Designing a nanobody against a Megaviridae protein

The target is a nucleotide modification associated domain-containing protein from a Megaviridae environmental sample. The site lies on its helices, and the binder is a 124-residue nanobody.

Target sequence: MTNNTNNTDKRVEQMMKVQHEGLELFKKKNMDYGDAFATYGAIGVLVRIGDKILRLQSITKNSLTLVNSESIRDTLIDLHNYSAMAIMLLDESIEENYPHAPPPSPLSDTTPELA

Starting nanobody: QVQLVESGGGLVQAGDSLRVSCAGSGFIFRISTLGWFRQAPGKEREFVASIDDNGYTDYADSVRGRFTISRDNAESMMYLQMNSLKPEDTAVYYCAASGVAEDGSYPFGFSGYWGQGTQVTVSS

In silico complex, binder last:
Amino acid sequence: MTNNTNNTDKRVEQMMKVQHEGLELFKKKNMDYGDAFATYGAIGVLVRIGDKILRLQSITKNSLTLVNSESIRDTLIDLHNYSAMAIMLLDESIEENYPHAPPPSPLSDTTPELA
Amino acid sequence: QVQLVESGGGLVQAGDSLRVSCAGSGFIFRISTLGWFRQAPGKEREFVASIDDNGYTDYADSVRGRFTISRDNAESMMYLQMNSLKPEDTAVYYCAASGVAEDGSYPFGFSGYWGQGTQVTVSS
Repeated sequence: MTNNTNNTDKRVEQMMKVQHEGLELFKKKNMDYGDAFATYGAIGVLVRIGDKILRLQSITKNSLTLVNSESIRDTLIDLHNYSAMAIMLLDESIEENYPHAPPPSPLSDTTPELA
Repeated sequence: QVQLVESGGGLVQAGDSLRVSCAGSGFIFRISTLGWFRQAPGKEREFVASIDDNGYTDYADSVRGRFTISRDNAESMMYLQMNSLKPEDTAVYYCAASGVAEDGSYPFGFSGYWGQGTQVTVSS
């Protein structure tokens, strides 16, 4: 129990550091071009996620090395942010299409239809 | 309307260099992953190179070390610098962009955005 609690505290701190880095990158990119990623809605963001996964597959197909770690890390930070942005756009779509409905539960089995 | 316009193709000798260009419009260029493909007569279209929104590149093994892809987001331009050209590089070169197609479909990868192509011919 105690060892699990210590590992949990360490992992929460690690997650918070990555999320902070992601937030700072998001702020910088959003200042540069505003809502460019929102133009095509959540599905457009999913297309960008697909591009990043293909990038990772290409790197690992040719033998992963520590030299490639910065490219992998940058790609993973983009994936982190894109996933959050897709959720943000899905939540906006629910509010626009169902303005009196309660927000989606994190435990919901259904994903709202993308607009 | 989405447009991808290639230019800069031509006839060159083996060992020469050539730079082809792609002008993109009608989509958000700076967030897109961009690529070059080529098709020789009687063959399937094959991947040549790609560049993502962060500037990371990938190349087909047959061109790695000889070709360099780049992008200029301010001008909405993508380039392919081709050095040490070989007769087997002879093909129509197409630029492509990953993203939502103009017809409302949501393609993954490069299936939704193609240029008209520019001919590159390398004589021995």

Target Y33, A36, Y40, I43 and V47 offer aromatic and nonpolar surface, while target K29, R48, K52 and R55 supply positive charge among the acidic D51, D74 and D78. Numbering is sequential along each chain, with no antibody scheme, and residues are the binder's unless marked as the target's. All structures and outcomes here are model predictions, so experiments might show something different.

Each candidate is made from and compared with the current lead, initially the starting nanobody.

What is the predicted binding outcome of S98T with Y106L, both in CDR3?

Result: A reduction. In the current lead, S98 hydrogen-bonds to target D51 and, through its backbone, to target R48, while Y106 rests on target I43. The candidate cannot be placed reliably, so its contacts offer no explanation.

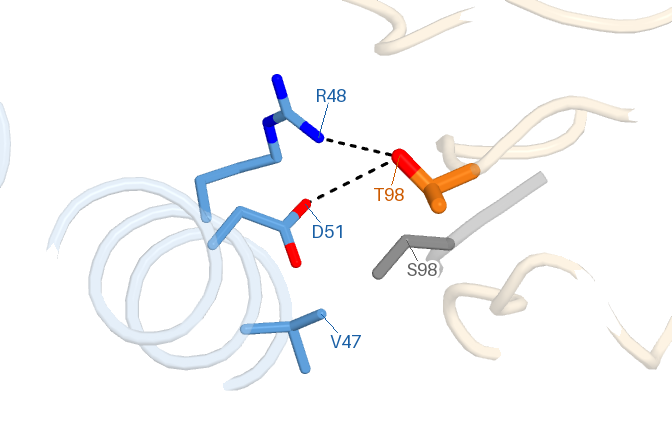
S98T beside target V47, R48 and D51, with the old side chain gray, the new one orange and target residues blue. Here and below, any dashes link polar atoms that lie close in one sampled model; only those that persist from model to model count as bonds in the text.

Which way does predicted affinity move with T33D in CDR1 and P107S in CDR3?

Result: Upward, and both changes carry forward. T33 hydrogen-bonds to target D51; D33 instead forms a salt bridge with target R48, despite the like charge of target D51 nearby. Position 107 only grazes the target either way. Elsewhere, D52 and D53 gain salt bridges to target R55 and R48 respectively, though some backbone hydrogen bonds go. Better charge pairing may explain the gain, but neither change is tested alone.

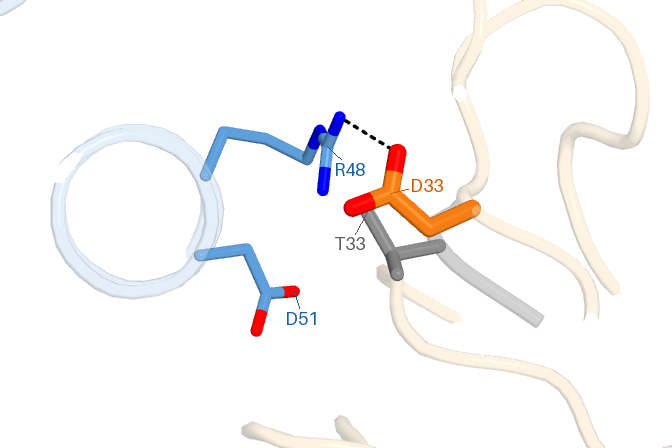
T33D beside target R48 and D51.

Should D33Q in CDR1 and S98D in CDR3 go into affinity maturation?

Result: No; they are predicted to undermine binding severely. No dependable pose emerges. Glutamine lacks the charge that pairs D33 with target R48, and an aspartate at 98 might repel target D51, the serine's hydrogen-bond partner.

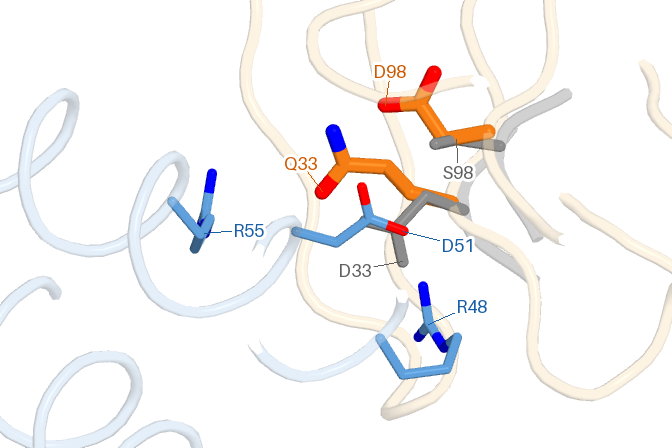
D33Q and S98D with target R48, D51 and R55.

What is the modelled binding outcome of D58N in CDR2 with Y106A in CDR3?

Result: A reduction. N58 loses the aspartate's hydrogen bond to target S58. Y106 covers target I43 and V47, whereas the small alanine reaches only the latter. Either loss could matter.

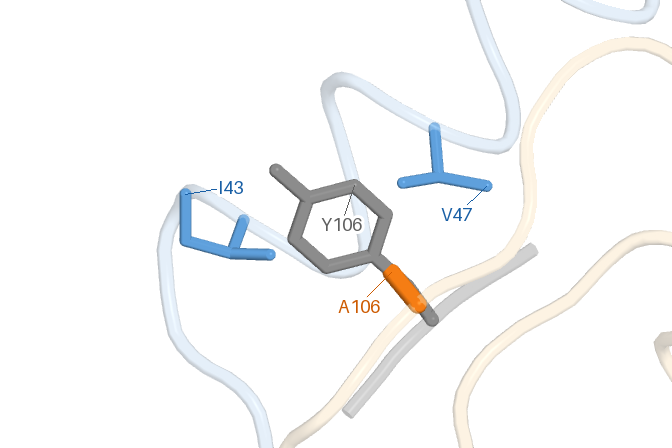
Y106A beside target I43 and V47.

Where does computed affinity go with R30Y in CDR1 and Y106I in CDR3?

Result: Downward. Y30 keeps the arginine's packing against target Y33, adds a hydrogen bond to that residue's backbone and reaches target A36. However, neighboring I31 loses target Y33, and I106 gives up target I43. These losses may outweigh the gains.

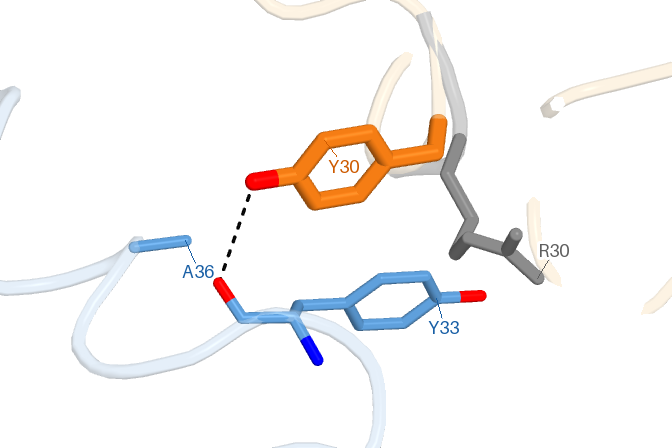
R30Y beside target Y33 and A36.

Do R30G and I31L, both in CDR1, belong in the design?

Result: Yes; they boost predicted binding and join the current lead. Glycine gives up most of the arginine's contact with target Y33. Leucine keeps position 31 against that ring, trades target F37 for target K29 and Y40, and retains the backbone hydrogen bond to target R48. A flexible glycine may help the leucine settle, though their effects cannot be separated.

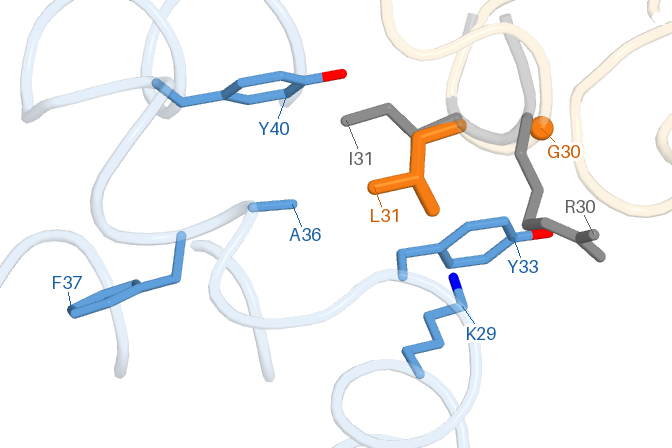
I31L and R30G with target K29, Y33, A36, F37 and Y40.

What do S32A in CDR1 and V100L in CDR3 mean for predicted binding?

Result: A reduction. Position 32 has no lasting target contact in either form. L100 keeps the valine's packing on target Y40 and G44 and adds target F37, but S98 loses its hydrogen bond to target D51. The larger side chain may shift the loop.

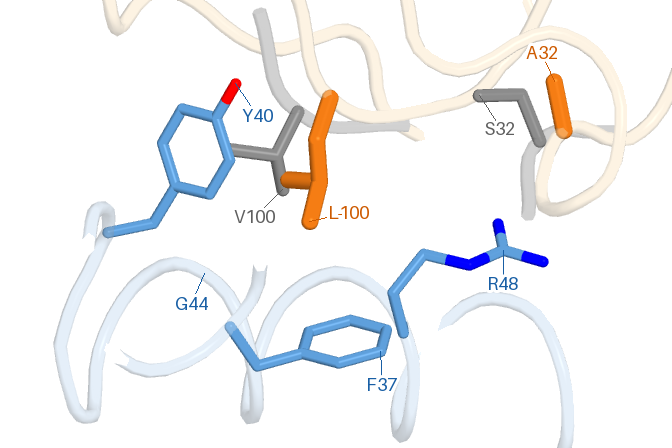
V100L and S32A with target F37, Y40, G44 and R48.

In which direction do Y56K in CDR2 and G109H in CDR3 move expected affinity?

Result: Sharply downward. In the current lead, Y56 lies against target S71 and D74 and hydrogen-bonds to the latter, while the G109 backbone bonds to target D51. The candidate's placement is uncertain, so losing the ring and crowding the glycine's position are only possible causes.

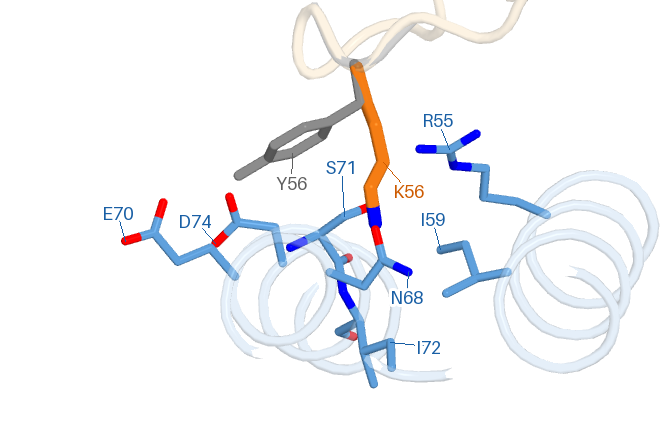
Y56K, laid onto the earlier design's pose, with target R55, I59, N68, E70, S71, I72 and D74.

Should I28V in CDR1 and D52T in CDR2 be adopted?

Result: No; predicted binding is far weaker. There is no trustworthy pose to inspect. Valine shortens a side chain that rests on target A36 and Y40, and threonine removes the charge paired with target R55, so either could contribute.

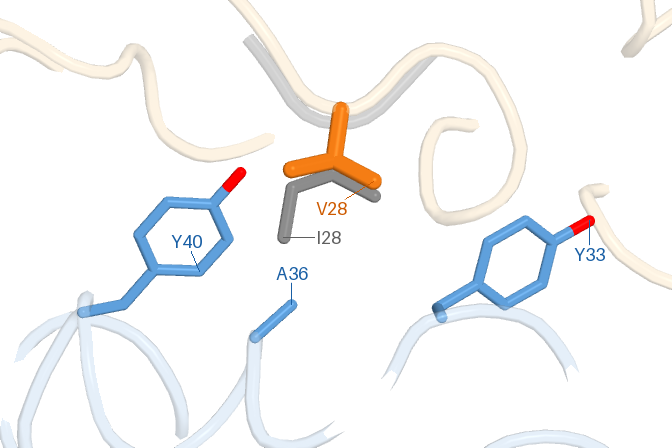
I28V beside target Y33, A36 and Y40.

What is the computed binding outcome of D33E in CDR1 with V100I in CDR3?

Result: A reduction. Glutamate keeps the charge yet loses the salt bridge to target R48, suggesting that side-chain length matters at 33. I100 adds target V47 to the valine's contacts without rescuing the pair.

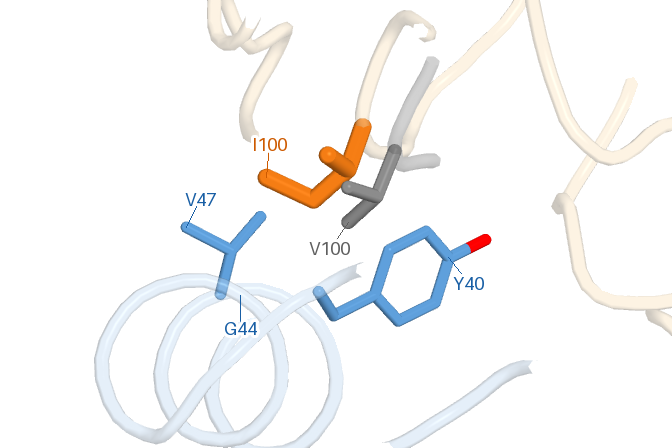
V100I beside target Y40, G44 and V47.

Which way does modelled affinity go with L31F in CDR1 and S107P in CDR3?

Result: Steeply downward. F31 keeps target Y40 but leaves target K29 and Y33 for target A36, R48 and Y82. The restored proline, like the serine, only brushes the target, while adjacent F108 trades target D51 and L54 for target V47. The bulkier ring or the stiffer loop may disturb the fit.

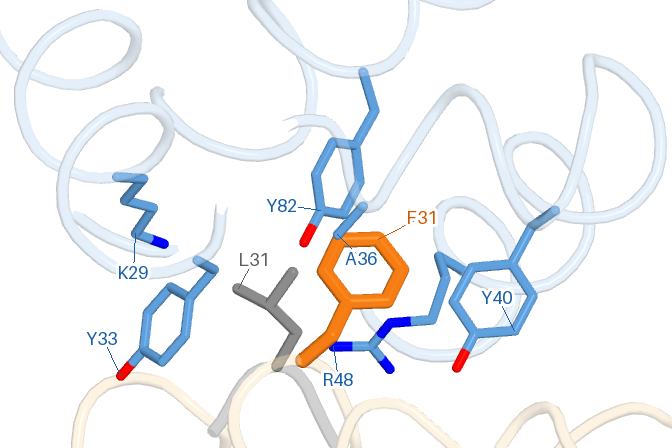
L31F with target K29, Y33, A36, Y40, R48 and Y82.

Are S98T and V100L, both in CDR3, worth carrying forward?

Result: No; they greatly weaken predicted binding. Local contacts do not explain it: T98 still hydrogen-bonds to target D51 and also bonds to target R48, while L100 adds target V47. Farther off, Y56 loses its packing on target S71 and its hydrogen bond to target D74, which may reflect a costly shift of the binder.

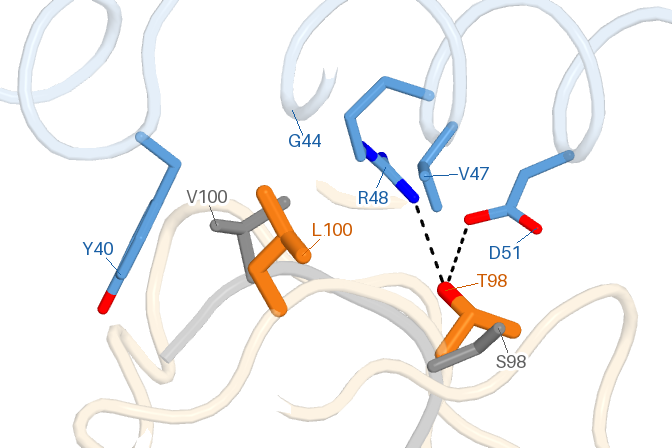
V100L and S98T with target Y40, G44, V47, R48 and D51.

What is the expected binding outcome of I28Y in CDR1 with S50D in CDR2?

Result: An improvement, making this candidate the current lead. Y28 keeps the isoleucine's packing on target A36 and Y40, and adds packing and a hydrogen bond with target T39. Where S50 has no steady partner, D50 forms a salt bridge with target R55. Both look useful, although their shares of the gain are unknown.

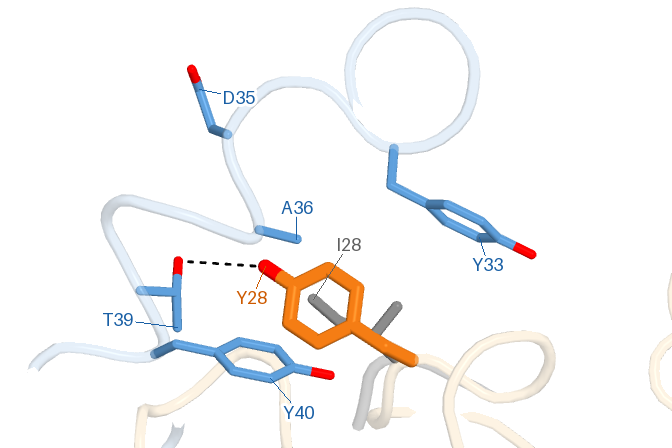
I28Y with target Y33, D35, A36, T39 and Y40.

How does predicted affinity move with Y28T in CDR1 and D52Q in CDR2?

Result: Far downward. The short threonine loses target T39 and only skims target A36 and Y40. Q52 hydrogen-bonds to target K52 and still lies against target R55, but without a salt bridge. S98 also loses its bonds to the target. Lost ring packing and lost charge are both plausible causes.

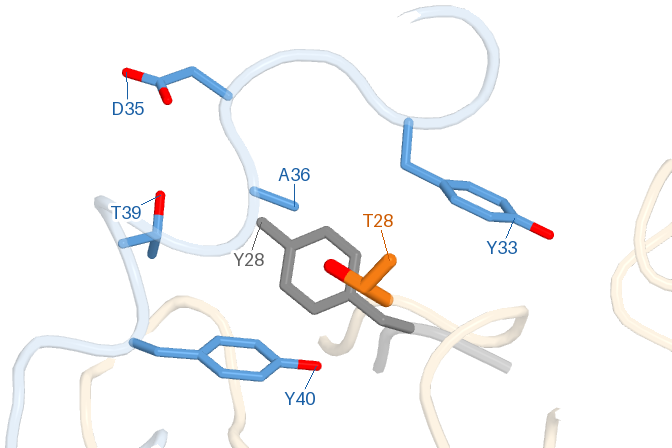
Y28T with target Y33, D35, A36, T39 and Y40.

Should D33H in CDR1 and D50Y in CDR2 enter the design?

Result: No; they are expected to undermine binding badly. The candidate has no reliable placement. It removes the aspartates paired with target R48 and R55, which probably leaves a poorer match to this positive surface.

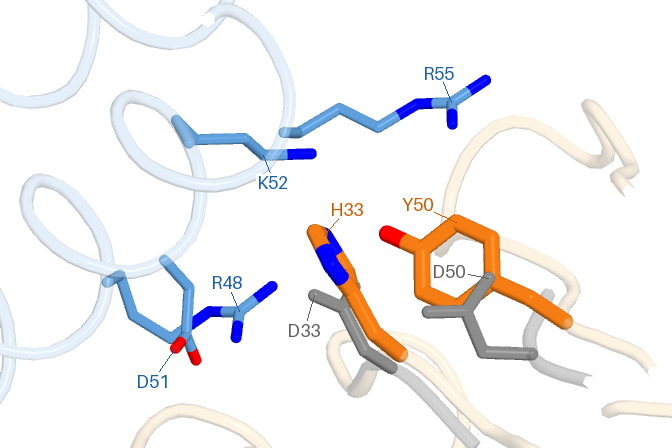
D33H and D50Y with target R48, D51, K52 and R55.

What is the predicted effect on binding of D52H in CDR2 with F108I in CDR3?

Result: A large reduction. H52 replaces the salt bridge to target R55 with a hydrogen bond. F108 spans target V47, G50, D51 and L54, while isoleucine keeps only target D51 and L54. A flat ring may better cover a helix where glycine leaves room. Y28 and Y56 also lose hydrogen bonds.

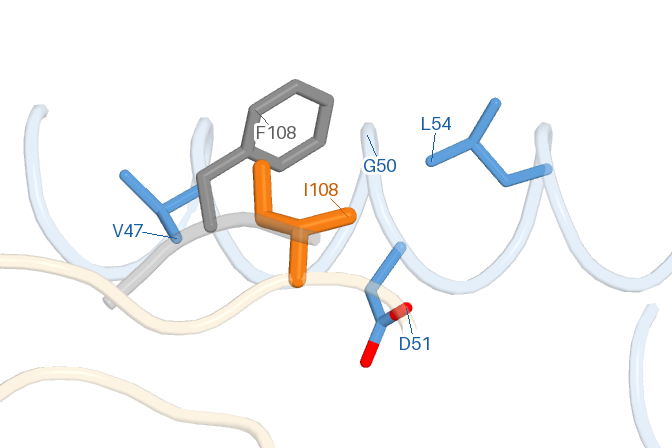
F108I beside target V47, G50, D51 and L54.

Which direction does computed affinity take with Y28W in CDR1 and G99R in CDR3?

Result: Sharply downward. Tryptophan covers the same residues as tyrosine but loses the hydrogen bond to target T39. R99 makes only glancing contact, as the glycine does, while bringing bulk and positive charge near target R48. It may displace CDR3, since S98 loses its backbone bond to target R48 and F108 leaves target D51 and L54.

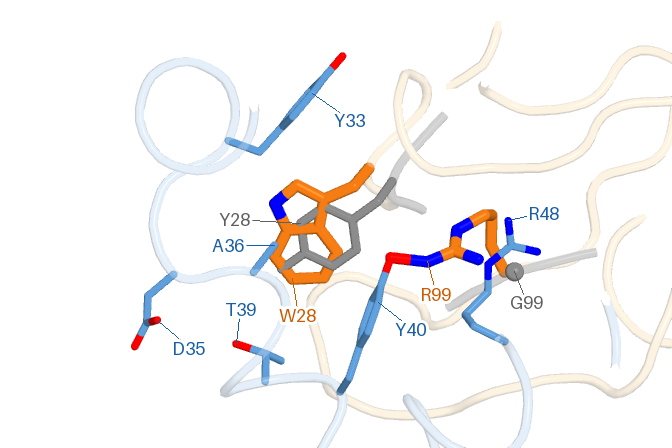
Y28W and G99R with target Y33, D35, A36, T39, Y40 and R48.

The best design overall carries I28Y, R30G, I31L, T33D, S50D and P107S. It is predicted to bind far better than the starting nanobody, with moderate confidence in its modelled interface.

Final sequence: QVQLVESGGGLVQAGDSLRVSCAGSGFYFGLSDLGWFRQAPGKEREFVADIDDNGYTDYADSVRGRFTISRDNAESMMYLQMNSLKPEDTAVYYCAASGVAEDGSYSFGFSGYWGQGTQVTVSS

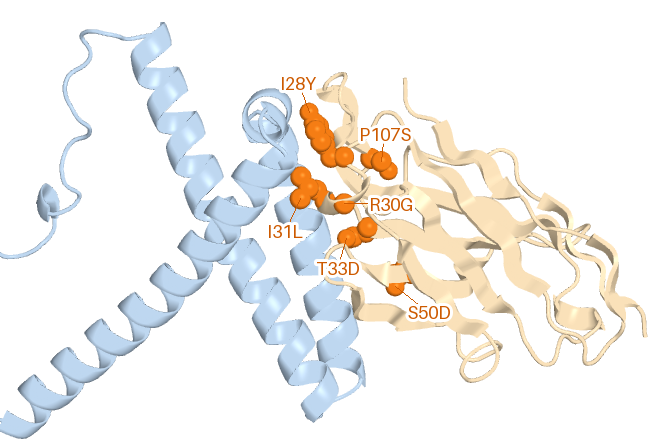
The whole final complex, with the target pale blue, the binder pale orange and side chains that differ from the start as orange spheres.

The predictions favor aspartates facing this target's basic residues: D33 at target R48, D50 and D52 at target R55, and D53 at target R48 and K52. They also favor aromatic rings around those charges: Y28 packing and hydrogen-bonding at target T39, Y56 doing likewise at target D74, Y106 over target I43 and V47, and F108 across target G50 and L54. Moderate nonpolar side chains, L31 and V100, suit the surface around target Y40, while the small S98 and the G109 backbone hydrogen-bond to target D51.

Because changes come in pairs, preferences at single positions remain inferences. With that caution, the predictions argue against replacing the aspartates at 33, 50 or 52, removing the aromatic rings, putting tryptophan at 28, or adding bulk at 31, 98, 99, 100 or 109. Extra contact at one position seems a poor bargain when established contacts elsewhere fare worse for it.